Scientist: The target is tritrans,polycis-undecaprenyl-diphosphate synthase from Aeropyrum: MGQPRAIGIIPDGNRRWASLRGENLYIAYYTGYRNVKRILTYIRDFYPAIRSVYLYVLSRDNCSKRSRAELSILYRIMRRSIERDIAEIEKGGASLVIVGDINHPNLPDNIRESLAPYHFDMYLKKGSLPDGRRVVAGLCYDPFWEIEHYTPKTLPSRLLDEIDLVIRTGGEKRLSSFFPLLTRYAELYFIDKLWPDFTREDLDRAVQWFSTRRRPMGR

The starting nanobody, numbered sequentially along its chain, is: QVQLQESGGGLVQAGGSLRLSCAASGITSSNYLMAWYRQTPGKQRERIAIIHNNGSTGYVDSVKGRFTISRDDAKNTMYLQMNSLIPEDTAVYYCNLRIIEGQSSEDFWGRGTQVTVSS

Colleague: All structures and binding changes here are computed, not measured.

Scientist: Suppose the binder carries Q103Y. Does it become a poorer binder?

Colleague: Yes, a poorer one is predicted. Q103 rests against the target's Y189 and W209, and with tyrosine the binder has no reliable placement. A rigid ring may suit that aromatic patch less than a flexible polar chain.

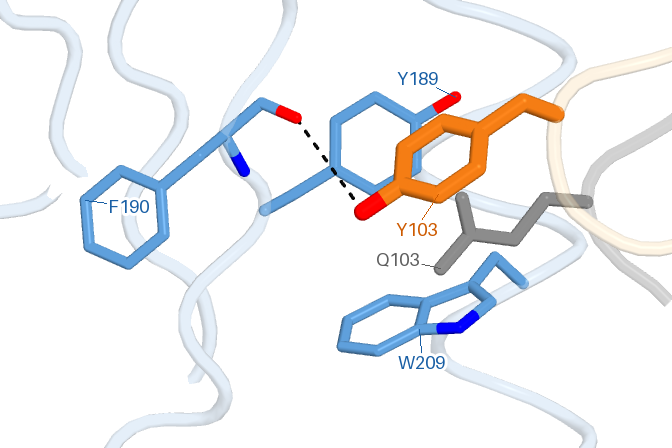
Q103Y, with the old side chain gray, the new one orange, and target residues Y189, F190 and W209 blue. Dashes in these pictures mark polar contacts in a single prediction; the text counts only contacts that most of the models share.

Scientist: Tighter or looser binding after N31D?

Colleague: Looser, by prediction. N31, in CDR1, only grazes the target's T212, and the variant's position is uncertain. Added negative charge may be unwelcome, but so faint a contact explains little.

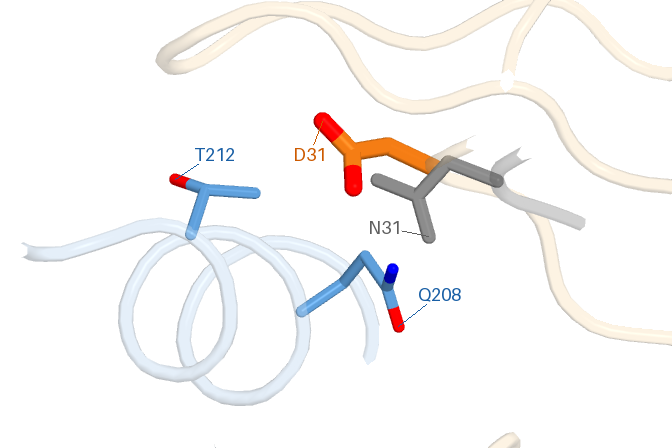
N31D beside target residues Q208 and T212.

Scientist: Are G58E and Y59R worth making together?

Colleague: Probably not; predicted binding falls sharply, with no dependable fit. In CDR2, G58 skims the target's D45, F46 and P48, while Y59 hydrogen-bonds to that D45, backbone to backbone. A side chain at 58 might crowd this close approach, though either swap could be responsible.

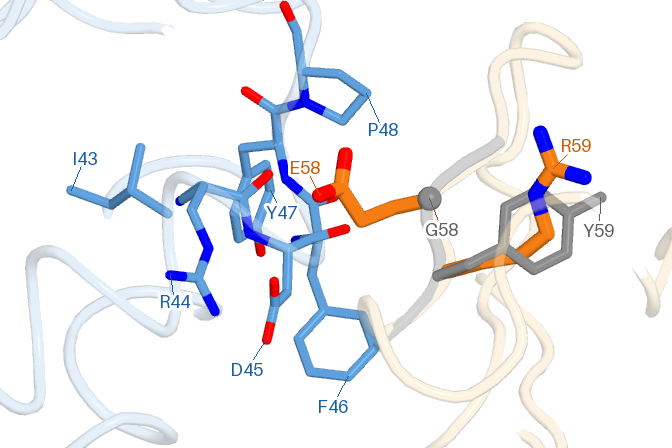
G58E and Y59R laid onto the earlier pose, near target residues D45, F46 and P48.

Scientist: Would H52F with S105T make a poorer binder?

Colleague: Yes, far poorer in the prediction, and without a settled position. The binder's H52 packs against the target's Q3 and Y47 and hydrogen-bonds to Q3 and the F46 backbone. Phenylalanine's ring cannot form those bonds, a plausible cause, but S105T also alters a contact with the target's R205.

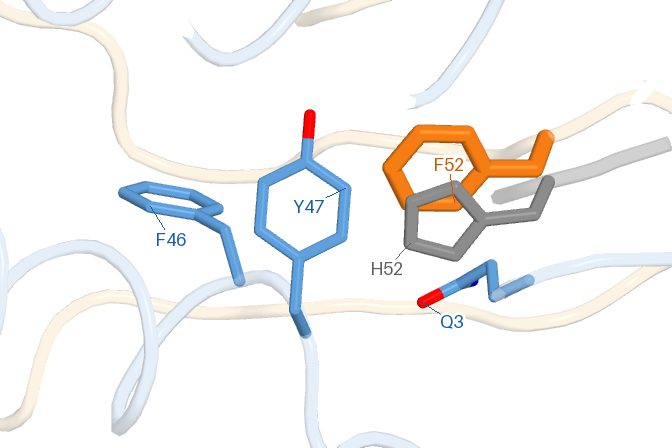
H52F among target residues Q3, F46 and Y47.

Scientist: Tighter or looser with H52L and Q103V?

Colleague: Much looser is expected, and no clear arrangement emerges. Leucine also lacks histidine's hydrogen-bonding nitrogens, while valine may be too short to reach the target's Y189 and W209. This step cannot separate the two.

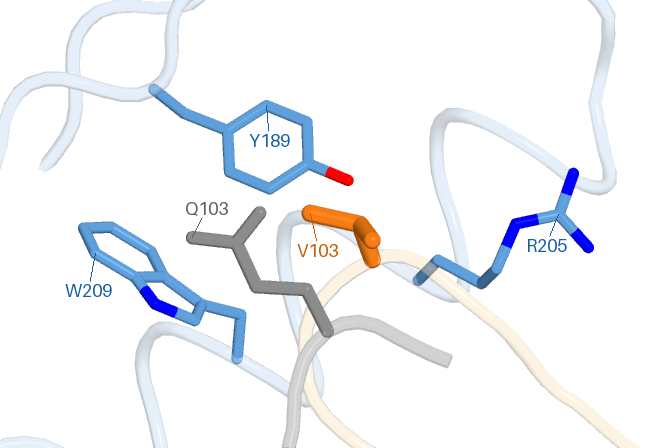
Q103V laid onto the earlier pose, near target residues Y189, R205 and W209.

Scientist: Is G102Y worth it?

Colleague: Not for binding; little change is expected. In CDR3, G102 brushes the target's W209, and tyrosine packs against it. The binder's N31 and Y32 backbone also gain hydrogen bonds to target Q208, and binder D61 gains a salt bridge to target R44. Why these bring no benefit is unclear. The starting design remains the baseline.

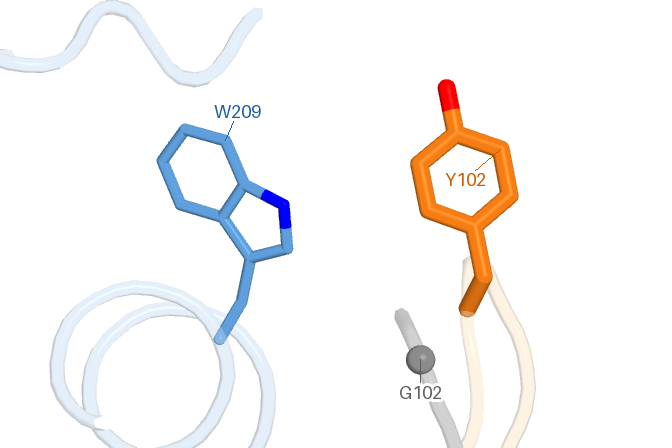
G102Y beside target residue W209.

Scientist: Suppose T57E and G58H are present. Does binding suffer?

Colleague: Yes, predicted binding drops steeply. Both original residues lightly touch the target's P48, and the variant cannot be placed reliably. Crowding at 58 again seems possible, as does trouble from the new charge at 57.

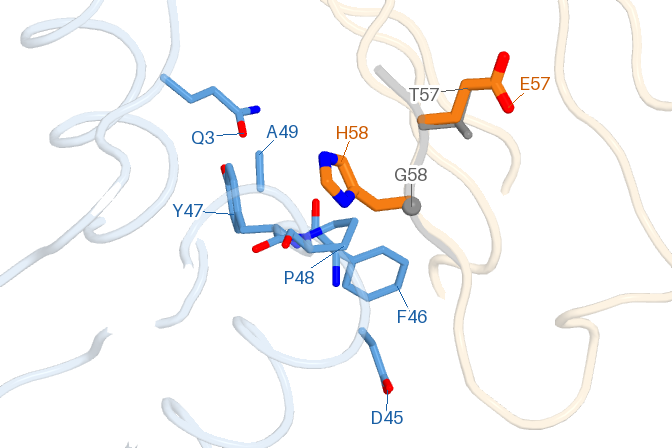
T57E and G58H laid onto the earlier pose, near target residues D45, F46 and P48.

Scientist: Tighter or looser after I100H and Q103M?

Colleague: Far looser, as modelled, with no trustworthy structure. In CDR3, I100 lies against Q208 on a target helix. Histidine puts a polar ring there, while methionine removes the polar tip at binder position 103. Either might hurt.

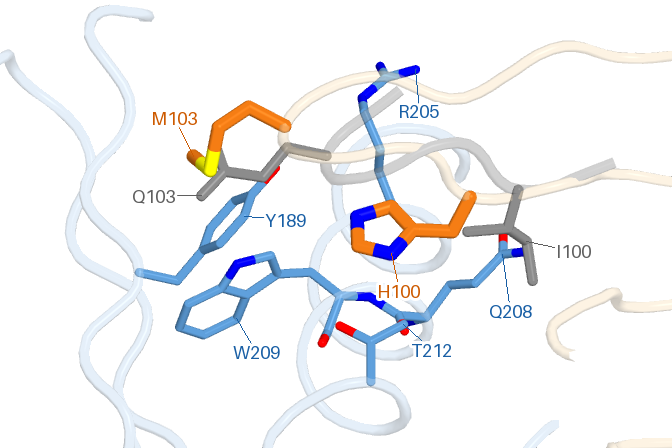
I100H and Q103M near target residues Y189, Q208 and W209.

Scientist: Would Y59G with I100T pay off?

Colleague: Probably not; binding is predicted to fall, and the placement becomes doubtful. Glycine could still bond to the target's D45 backbone, but may make the segment too flexible. Threonine offers the target's Q208 less nonpolar surface than isoleucine.

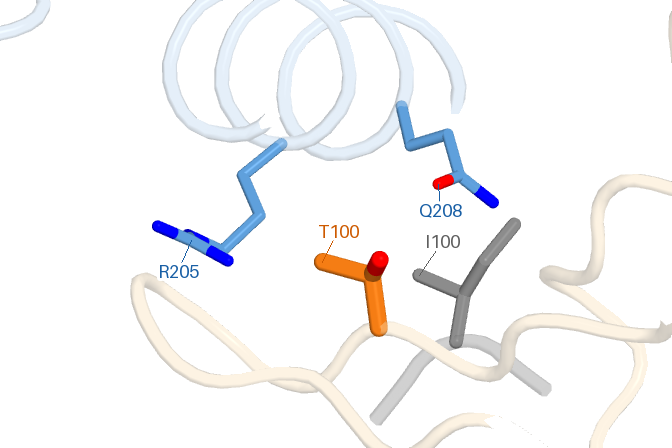
I100T beside target residues R205 and Q208.

Scientist: With T57N and G58L, would the binder be poorer?

Colleague: Yes, much poorer by prediction, with no convincing fit. T57 has only a glancing contact with the target's P48, so I suspect leucine lacks room beside the target's D45 and F46. The paired swap leaves that unproven.

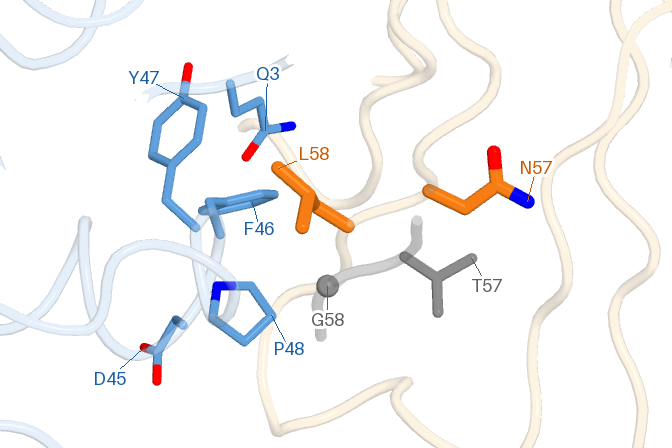
T57N and G58L near target residues D45, F46 and P48.

Scientist: Tighter or looser with I50Y and H52W?

Colleague: Computed binding is far looser, and the arrangement unresolved. The binder's I50 sits against the target's F46, whose backbone bonds to binder H52. Two bulky rings may overfill this spot and disrupt its hydrogen bonds.

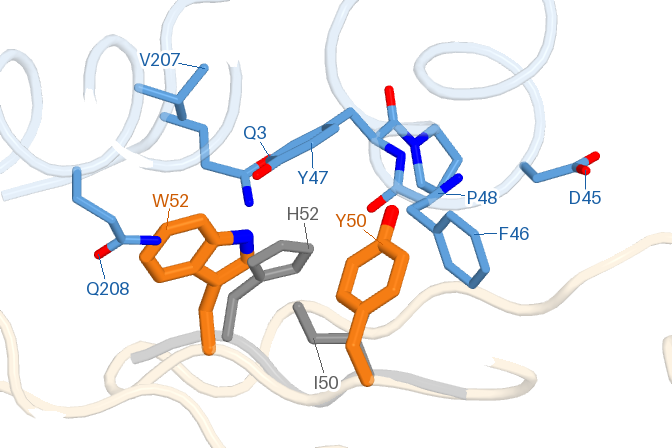
I50Y and H52W laid onto the earlier pose, near target residues Q3, F46 and Y47.

Scientist: What about S56V? Worth it?

Colleague: Probably, yes. A gain in binding is predicted. Serine at this CDR2 position hardly reaches the target's Q3, whereas valine nestles against the target's P48. A small nonpolar side chain likely suits the proline ring. S56V joins the baseline.

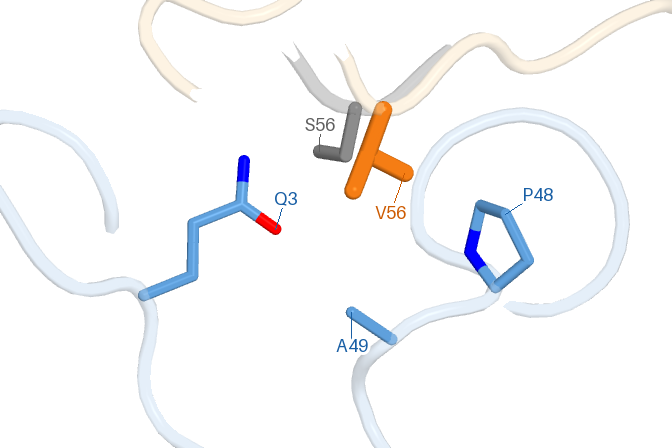
S56V beside target residues Q3, P48 and A49.

Scientist: Suppose I100V and Q103R are added. A poorer binder?

Colleague: No, a better one is predicted. V100 keeps the contact with target Q208. In this baseline Q103 packs only against target Y189; arginine also reaches the target's W209 and hydrogen-bonds to its F190 backbone. That long chain with a donor tip may explain the gain, though valine could contribute. The binder's S105 loses a hydrogen bond to target R205, but both swaps carry forward.

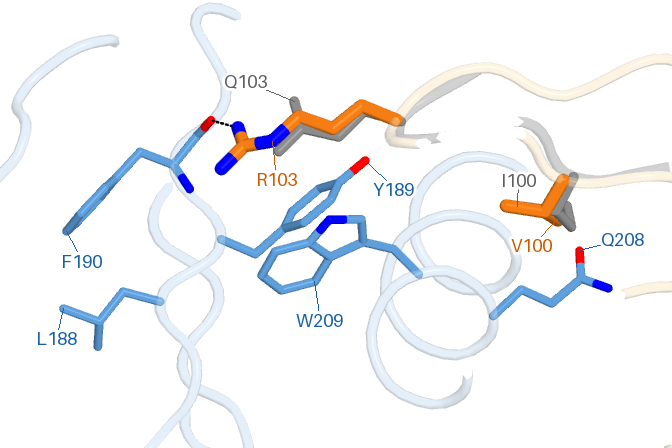
I100V and Q103R near target residues Y189, F190, Q208 and W209.

Scientist: Tighter or looser after G58V and R98S?

Colleague: Much looser, the prediction says, with no reliable placement. Serine cannot keep the salt bridge from the binder's R98 to the target's D204, and valine may crowd the target around F46. Their shares of the loss are unknown.

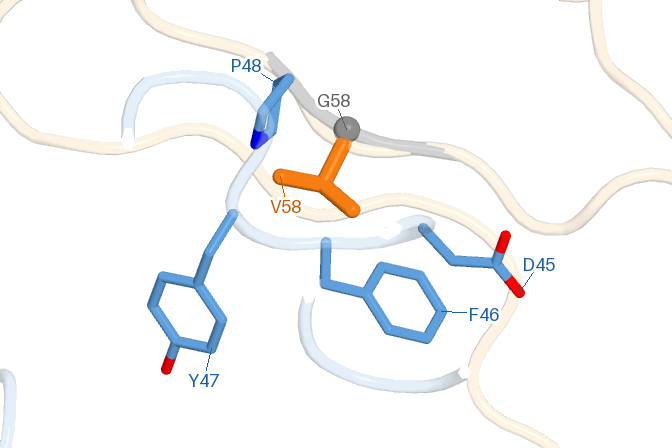
G58V laid onto the earlier pose, near target residues D45, F46 and P48.

Scientist: Is V100L worth making?

Colleague: Probably not; weaker binding is expected. Leucine leans on the target's Q208 just as valine does, so the contacts don't explain it. The baseline keeps valine.

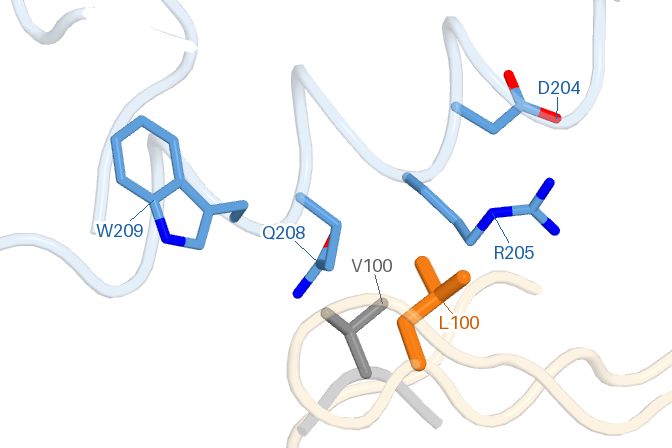
V100L beside target residues R205, Q208 and W209.

Scientist: Would R98F with D107N leave a poorer binder?

Colleague: No, a far better one is predicted. In CDR3, F98 trades the salt bridge for packing along the target's E201, D204 and R205. D107 has no steady partner, but N107 hydrogen-bonds to target E201. The ring probably suits the carbon stems of those charged residues, and the amide may ease repulsion between acids. The binder's N31 also gains hydrogen bonds to target Q208, and binder L33 now meets target D204. Neither swap earns sole credit, and both enter the baseline.

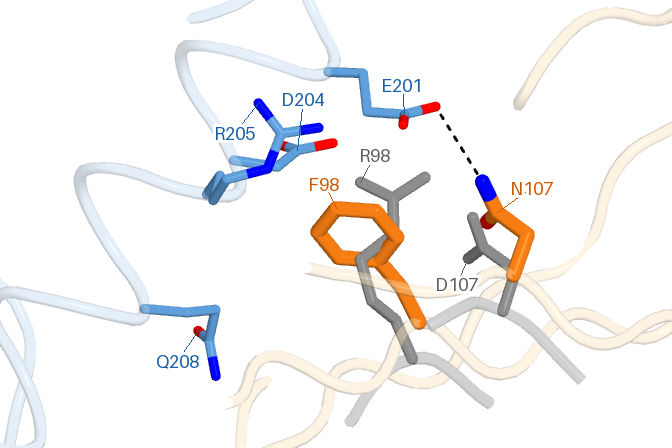
R98F and D107N near target residues E201, D204 and R205.

Scientist: Tighter or looser with N31I and V100Y?

Colleague: Far looser, as computed. The binder's N31 hydrogen-bonds to the target's Q208 and S211 and rests on T212; isoleucine merely packs against Q208. Y100 adds contacts with the target's W209 and T212, but binder R103 loses its bond to target F190, and binder S105 its packing against target R205. Lost polar contacts and a nudged CDR3 may outweigh the extra surface, and the baseline stands.

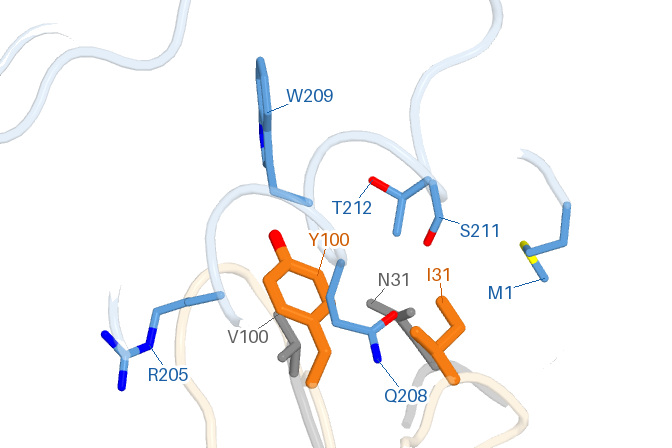
N31I and V100Y near target residues Q208, W209, S211 and T212.

Scientist: Which design is best overall?

Colleague: The one carrying S56V, R98F, V at 100 from I100V, Q103R and D107N, predicted to bind far better than the start: QVQLQESGGGLVQAGGSLRLSCAASGITSSNYLMAWYRQTPGKQRERIAIIHNNGVTGYVDSVKGRFTISRDDAKNTMYLQMNSLIPEDTAVYYCNLFIVEGRSSENFWGRGTQVTVSS

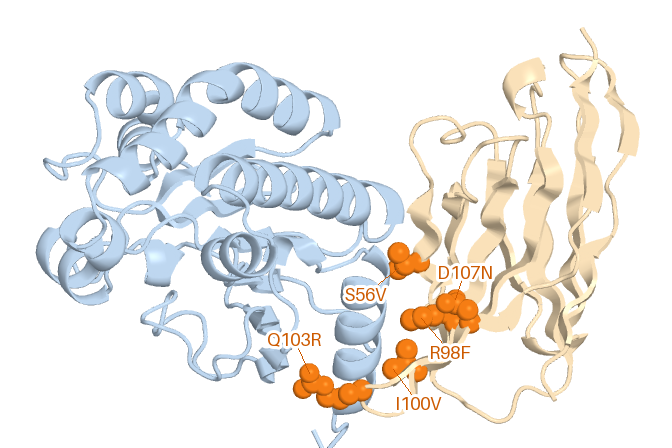
The final complex, with the target pale blue, the binder pale orange and the changed side chains as orange spheres.

Scientist: What does this target want from a binder?

Colleague: Along the target helix from E201 to T212, the predictions favor nonpolar packing from the binder's L33, F98 and a compact V100, with neutral hydrogen-bonding side chains at 31, 105 and 107. A long donor like the binder's R103 suits the target's Y189, F190 and W209.

Around the target's F46 and P48, they favor modest hydrophobic side chains at binder positions 50 and 56, histidine at 52, and the backbone bond from 59. The binder's framework R47 links both regions through the target's Y42, F46 and D204.

They disfavor aspartate at binder position 31, leucine at 100 and tyrosine at 103. Replacing the binder's H52 or G58 also looks best avoided: those swaps always come paired with another, but every such variant is predicted to bind far worse.